A tryptophan sits among the strands of the target, an outer membrane protein beta-barrel domain-containing protein from Vibrio, offering its broad ring to a three-helix minibinder of 63 residues. The structures and outcomes described here are computed predictions, plausible but not verified by measurement.

The target sequence is: MNIGKLALVTAVLTGVATYVGAAKAAGTNGSAVKVGMAFDQGLSAVVKFEDRFNLTVGNDGMAFDYHFAKGSFSQDVPFDWYVGAGGWYEWDDDFGLRVPLGLDWNFAPNWNAFGQVAPEWQIQDKSKLKFGAAIGVTYRF

The starting binder, our first working design, is: DDREKPRRILRLFVERASRRGKKDDEMAVTILRAFIEIAPAAGPDEPAELAEEVLEEFLESQQ

Folding the sequences together gives this model.
Amino acid sequence: MNIGKLALVTAVLTGVATYVGAAKAAGTNGSAVKVGMAFDQGLSAVVKFEDRFNLTVGNDGMAFDYHFAKGSFSQDVPFDWYVGAGGWYEWDDDFGLRVPLGLDWNFAPNWNAFGQVAPEWQIQDKSKLKFGAAIGVTYRF
Amino acid sequence: DDREKPRRILRLFVERASRRGKKDDEMAVTILRAFIEIAPAAGPDEPAELAEEVLEEFLESQQ
């Protein structure tokens, strides 16, 4: 149901707001949390913790990834790359695993854009291999 | 202004979501409103102000 998905996104983002507020009150400079939107599981909210953990919740489902490898190309190339592993779940449908391969671009102070592709393995019912893509924008709090 | 790139990118995401259908419209609105709610806790006004500008512009275009 659309209402349930919107409520979940609201709850997740409200929880993030509480966390960021608590971190600020404790005197922590620079939160390790990015929040934004992406086309991934349909149009989705995205939350990134410590540039390692990625939670996506959207119209078509949700995904959670751990970025186990990351780096930069050079000082003259303004992109960082990452490789991750995670799972995805389509609402009331299939679930599976994925391996995101992506680029992150800090295009303005505290603003990032990212794009990724991912092989995906559907596990439930009819096992199959497919390919996903995502593009998004986030702000670092 | 220093906010032109983020404003343009946010506008692009919302416009693209609107072209995809009503469900994406509703999700985009939900996310933008959440951004507005988060900014007071984080301190900087920029993300909330940009989200509010883009949201108001989008809602006006719906009338």

Under A41R, P44D and P47A, predicted binding to the target is better. In the binder's loop, D44 keeps the proline's contact with target Y139 and adds a hydrogen bond. R41 settles against target A17, while the smaller A47 keeps Y139 but releases F141. The new bond may help, though its share cannot be separated. All three replacements enter the working design.

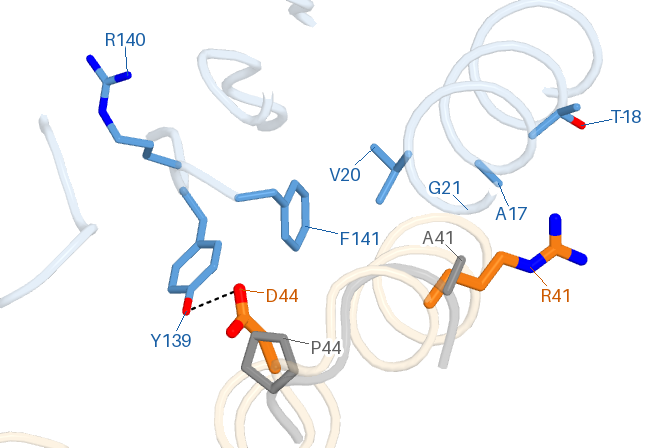
A41R and P44D are shown near target A17, Y139 and F141, with old side chains gray, new ones orange and target residues blue. Dashes in these pictures mark polar contacts in a single prediction; the text goes by what most predictions agree on, which may be fewer bonds.

Per the model, D2V, I9V and I38V together probably boost affinity. Position 2 lets go of target P109, and binder V9 still meets target F107 and V137. At 38, isoleucine touches six target residues, whereas valine rests on T14 and A17 of the target's helix. Binder D24 also gains a hydrogen bond to the backbone of target L43. Smaller side chains may let the helices seat better, and all three are carried forward.

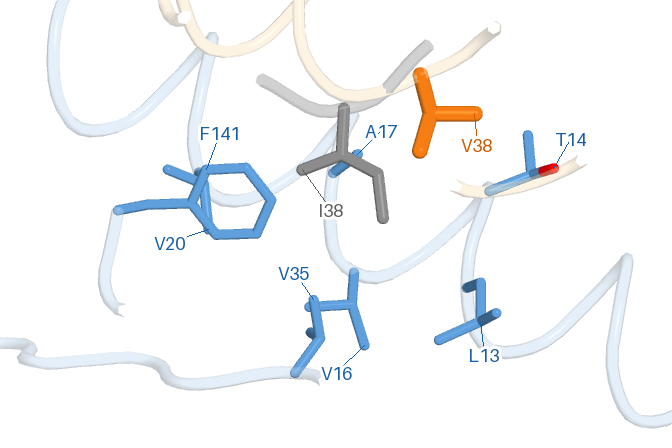
I38V is shown beside target L13, T14, A17 and F141.

If the binder takes on F13N, R20L and L50W, its engagement with the target will likely be severely impaired. F13 spreads across target M37, F39, I135, G136 and V137, but the small, polar asparagine reaches only M37. L20 retains target F39, and W50 adds Y139 to its contact with W111. Uncovering the hydrophobic strand surface is the likeliest cause, and the mutant is discarded.

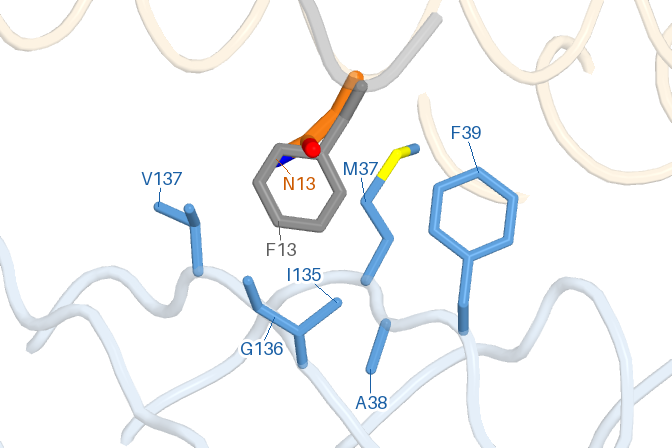
F13N is shown over target M37, F39 and I135 to V137.

With K5Q and D24Y, binding is predicted to be worse. Q5 only grazes target F107, where lysine lay against it. Tyrosine at 24 reaches target F39 and G42 but forfeits the aspartate's hydrogen bonds to L43 and N59. The added bulk seems not to repay these losses, so the working design stands.

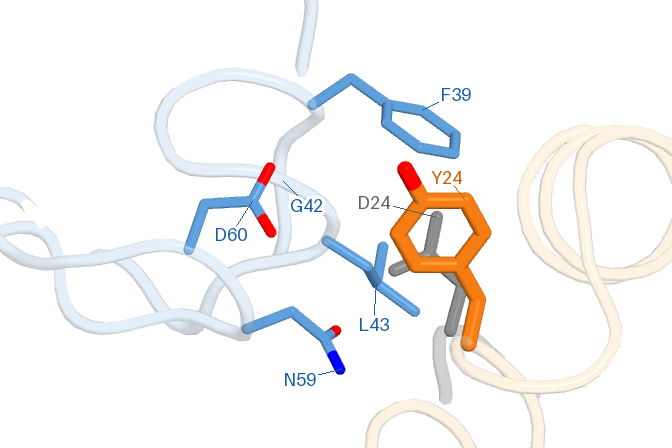
D24Y is shown among target F39, G42, L43 and N59.

According to the model, R16K and E26Y probably do not alter affinity. Lysine lies on target F39 as arginine does, both having long aliphatic stems. Y26 exchanges a glancing contact with target L6 for one with M1. Neither is kept.

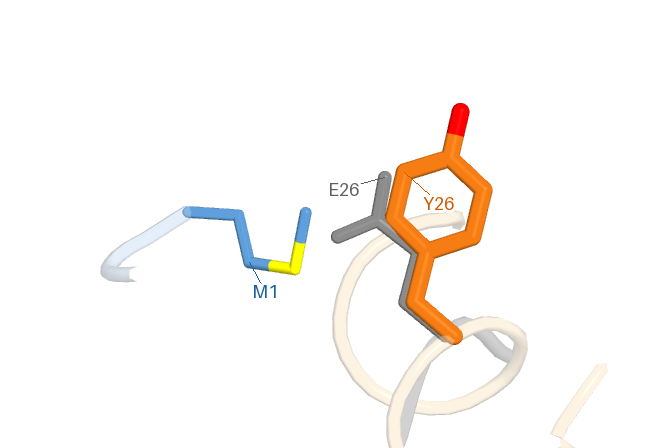
E26Y is shown next to target M1.

Should the binder acquire D24R, I31H and D44M, its engagement is expected to be greatly impaired. The mutant cannot be placed reliably on the target, so only the old contacts guide us. D24 and D44 both form hydrogen bonds, and I31 nestles against target M37, S44 and A45, where a polar ring may fit poorly. Any of the three could be responsible, and all are dropped.

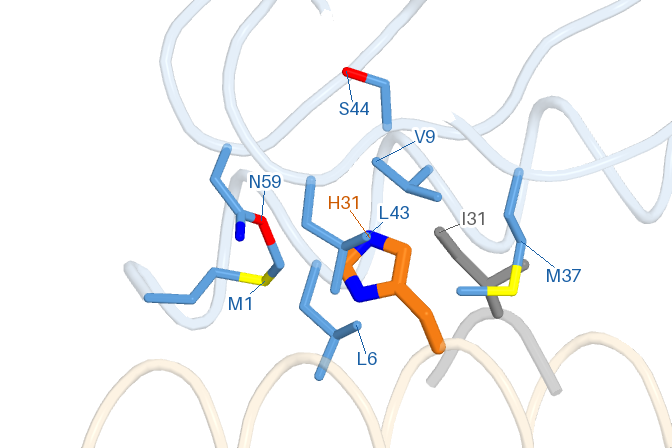
I31H is shown with target M37, L43 and S44.

Under L12A and A51G, modelled binding is worse. Neither position holds a steady contact with the target before or after, so direct contacts do not explain the result. Glycine is a poor helix former, and trimming leucine may loosen the binder's own fold. Both original residues stay.

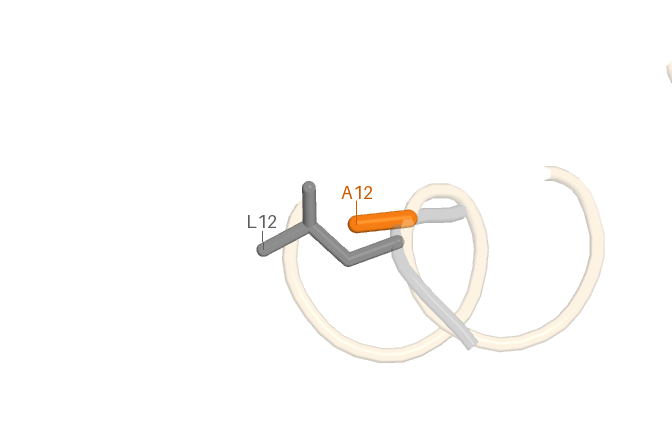
L12A is shown with no target residue close enough to draw.

The model suggests that K5V, F13L and A28Y lower affinity sharply. V5 still touches target F107. Leucine at 13 keeps target M37, F39 and V137 but misses I135 and G136, while Y28 presses on M37, which alanine only brushed. Lost coverage at 13 and crowding at 28 are both plausible causes. The mutant is set aside.

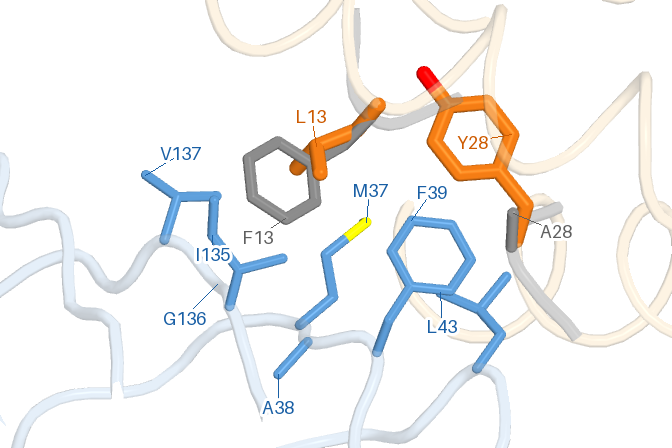
F13L and A28Y are shown against target M37, F39, L43 and V137.

If the binder adopts A17V and L32I, its predicted engagement will likely be much weaker. The partners are unchanged: target F39 and L43 for position 17, and M37 for 32. Both new residues, however, branch at the beta carbon, putting bulk near the helical backbone. This may disturb a close fit, as binder F13's loss of target I135 suggests. Neither is retained.

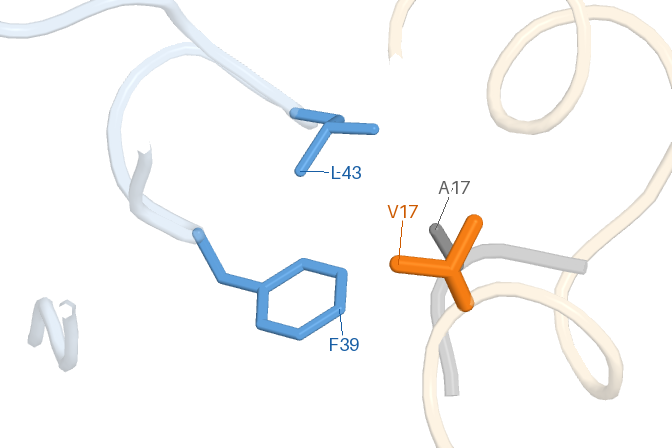
A17V is shown facing target F39 and L43.

Under P6V, D24Q and L50F, computed binding is far worse. Q24 preserves the aspartate's hydrogen bonds, and F50 stays on target W111. P6, however, fits against target F107, A108 and W111, and valine holds only the last. Suspicion falls on the loss of proline, although this mutant does not isolate it. The working design is unchanged.

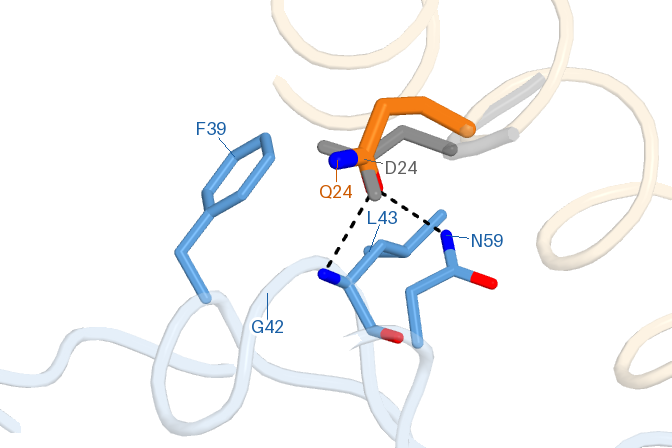
D24Q is shown near target L43 and N59.

Per the model, A34G and D44K probably leave affinity about the same. Glycine gives up target T10 and most of the contact with L13. K44 loses the aspartate's salt bridge to target K24 and hydrogen bond to Y139, yet still lies on Y139 and F141. Those polar bonds therefore appear dispensable. The pair is not adopted.

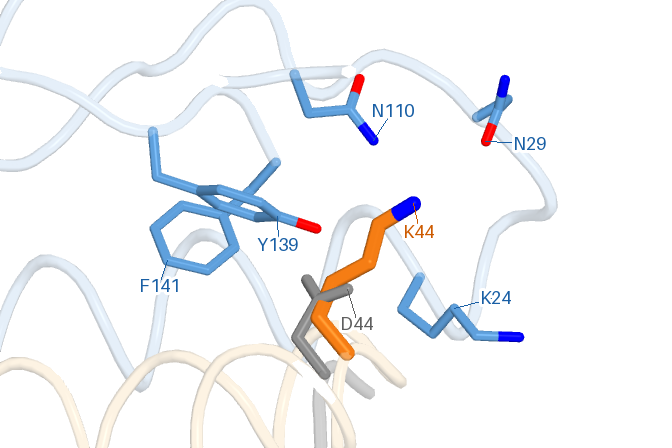
D44K is shown with target K24, Y139 and F141.

If the binder takes on F13M, D24N and M27Y, its engagement is expected to be impaired. Methionine covers most of the phenylalanine's patch but misses target I135. N24 bonds to target N59 but not to L43. Y27 adds a hydrogen bond to the backbone of target V57, while binder K23 loses its backbone bond to N59. The gains apparently fail to offset the losses, and the mutant is dropped.

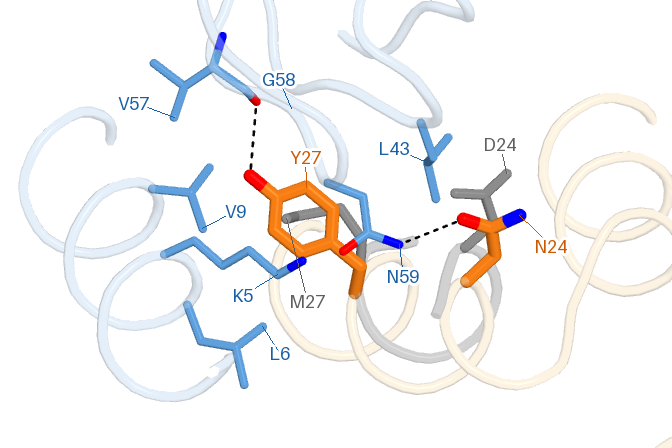
M27Y and D24N are shown among target L6, L43, V57 and N59.

With P6W, K23L and M27L, predicted binding is far worse, and no dependable arrangement of the complex emerges. In the working design, flexible M27 spans L6 and V9 of the target's helix and its L43, G58 and N59, a reach that branched leucine may lack. Tryptophan may also overfill the proline's place by target W111. K23 bonds through its backbone, so its replacement is harder to judge. None is kept.

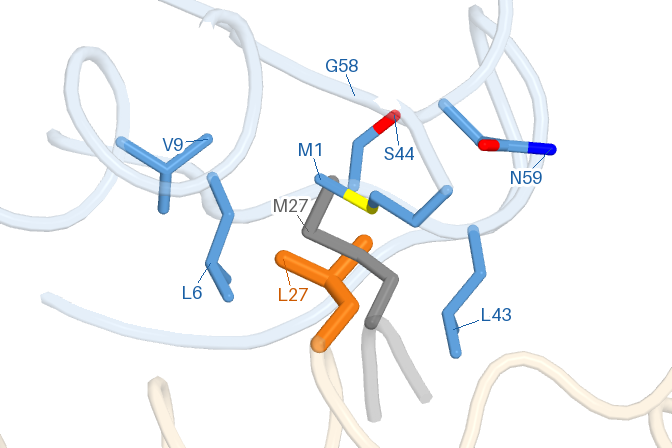
M27L is shown with target L6, V9, L43, G58 and N59.

In the model, K5P and D44K probably boost affinity. Proline takes over the lysine's contact with target F107, and its rigid ring may suit the start of the binder's first helix. K44 remains on target Y139 and F141, although it trades a salt bridge for a like charge near target K24. The earlier neutral mutant containing D44K hints that proline is the helpful change, but A34G clouds that comparison. Both replacements join the working design.

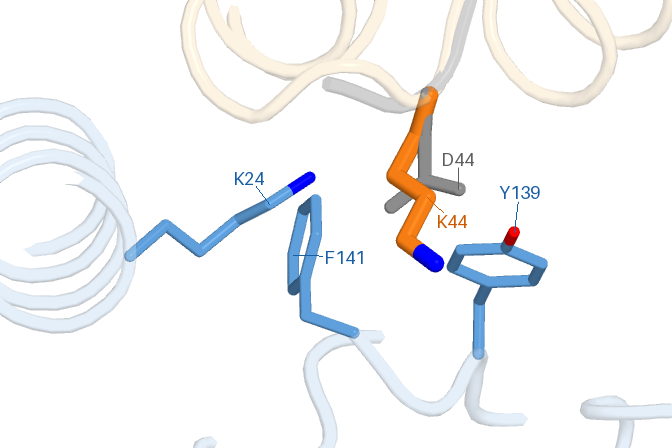
D44K is shown beside target K24, Y139 and F141.

If the binder receives R16E, E37L and E46H, its modelled engagement will likely be preserved. Position 16 rests on target F39 despite the reversed charge, again suggesting that the stem matters more than the tip. Positions 37 and 46 have no lasting target contact in either form. The working design stays as it is.

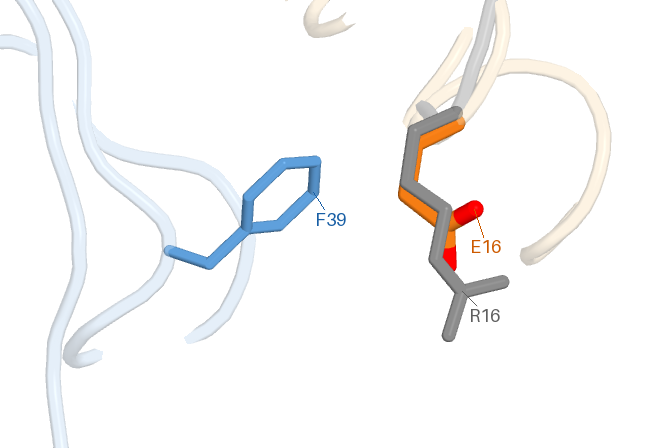
R16E is shown against target F39.

Under S18A, A28F and E46H, binding is predicted to be far worse. Positions 18 and 46 remain off the interface, and E46H has already appeared in a neutral mutant. F28 pushes onto target M37 and L43, which alanine scarcely reaches, while binder A17 loses target F39 and binder F13 loses I135. The ring may wedge the surfaces apart, and the mutant is rejected.

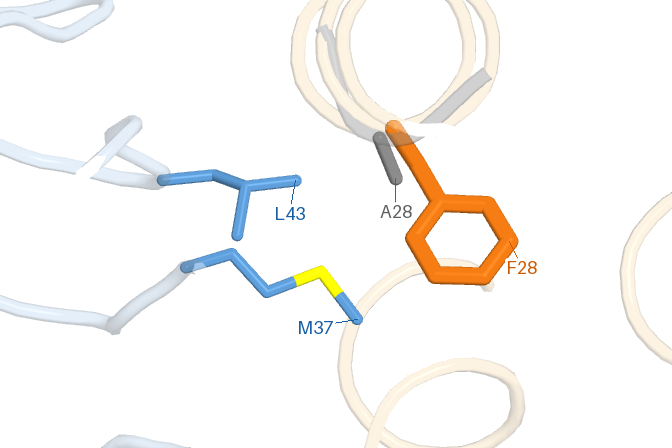
A28F is shown facing target M37 and L43.

The best design overall carries D2V, K5P, I9V, I38V, A41R, P44K and P47A, and is predicted to bind far better than the starting binder.

Its sequence is: DVREPPRRVLRLFVERASRRGKKDDEMAVTILRAFIEVAPRAGKDEAAELAEEVLEEFLESQQ

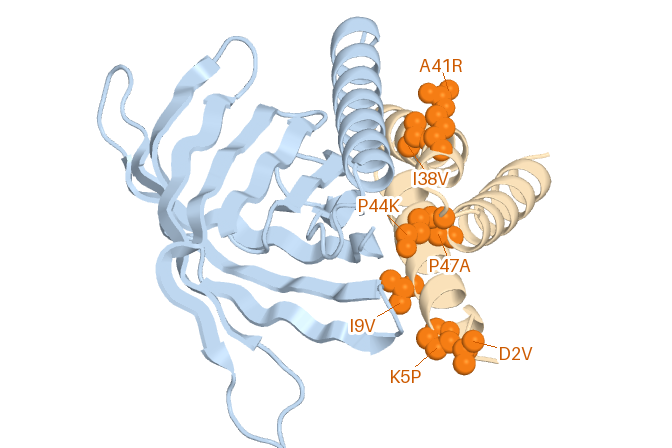
The final complex is shown with the target pale blue, the binder pale orange and side chains that differ from the start as orange spheres.

For this target, the predictions favor a closely fitted, mostly hydrophobic face. They prefer phenylalanine at binder position 13 over target M37, F39 and I135 to V137, and prolines at 5 and 6 by target F107 and W111. On the binder's second helix, they favor aspartate at 24 bonding to target L43 and N59, methionine at 27 bridging helix and strands, and I31 and L32 against target M37. A compact valine at 38 suits the target's helix. Position 44 accepts either charge while lying on target Y139 and F141, as does 16 on F39.

Because the replacements come in groups, these individual preferences remain inferences. The predictions argue against aromatic bulk at 28, paired beta-branched replacements at 17 and 32, a smaller or polar residue at 13, and trimming 12 and 51 together, even though neither steadily touches the target.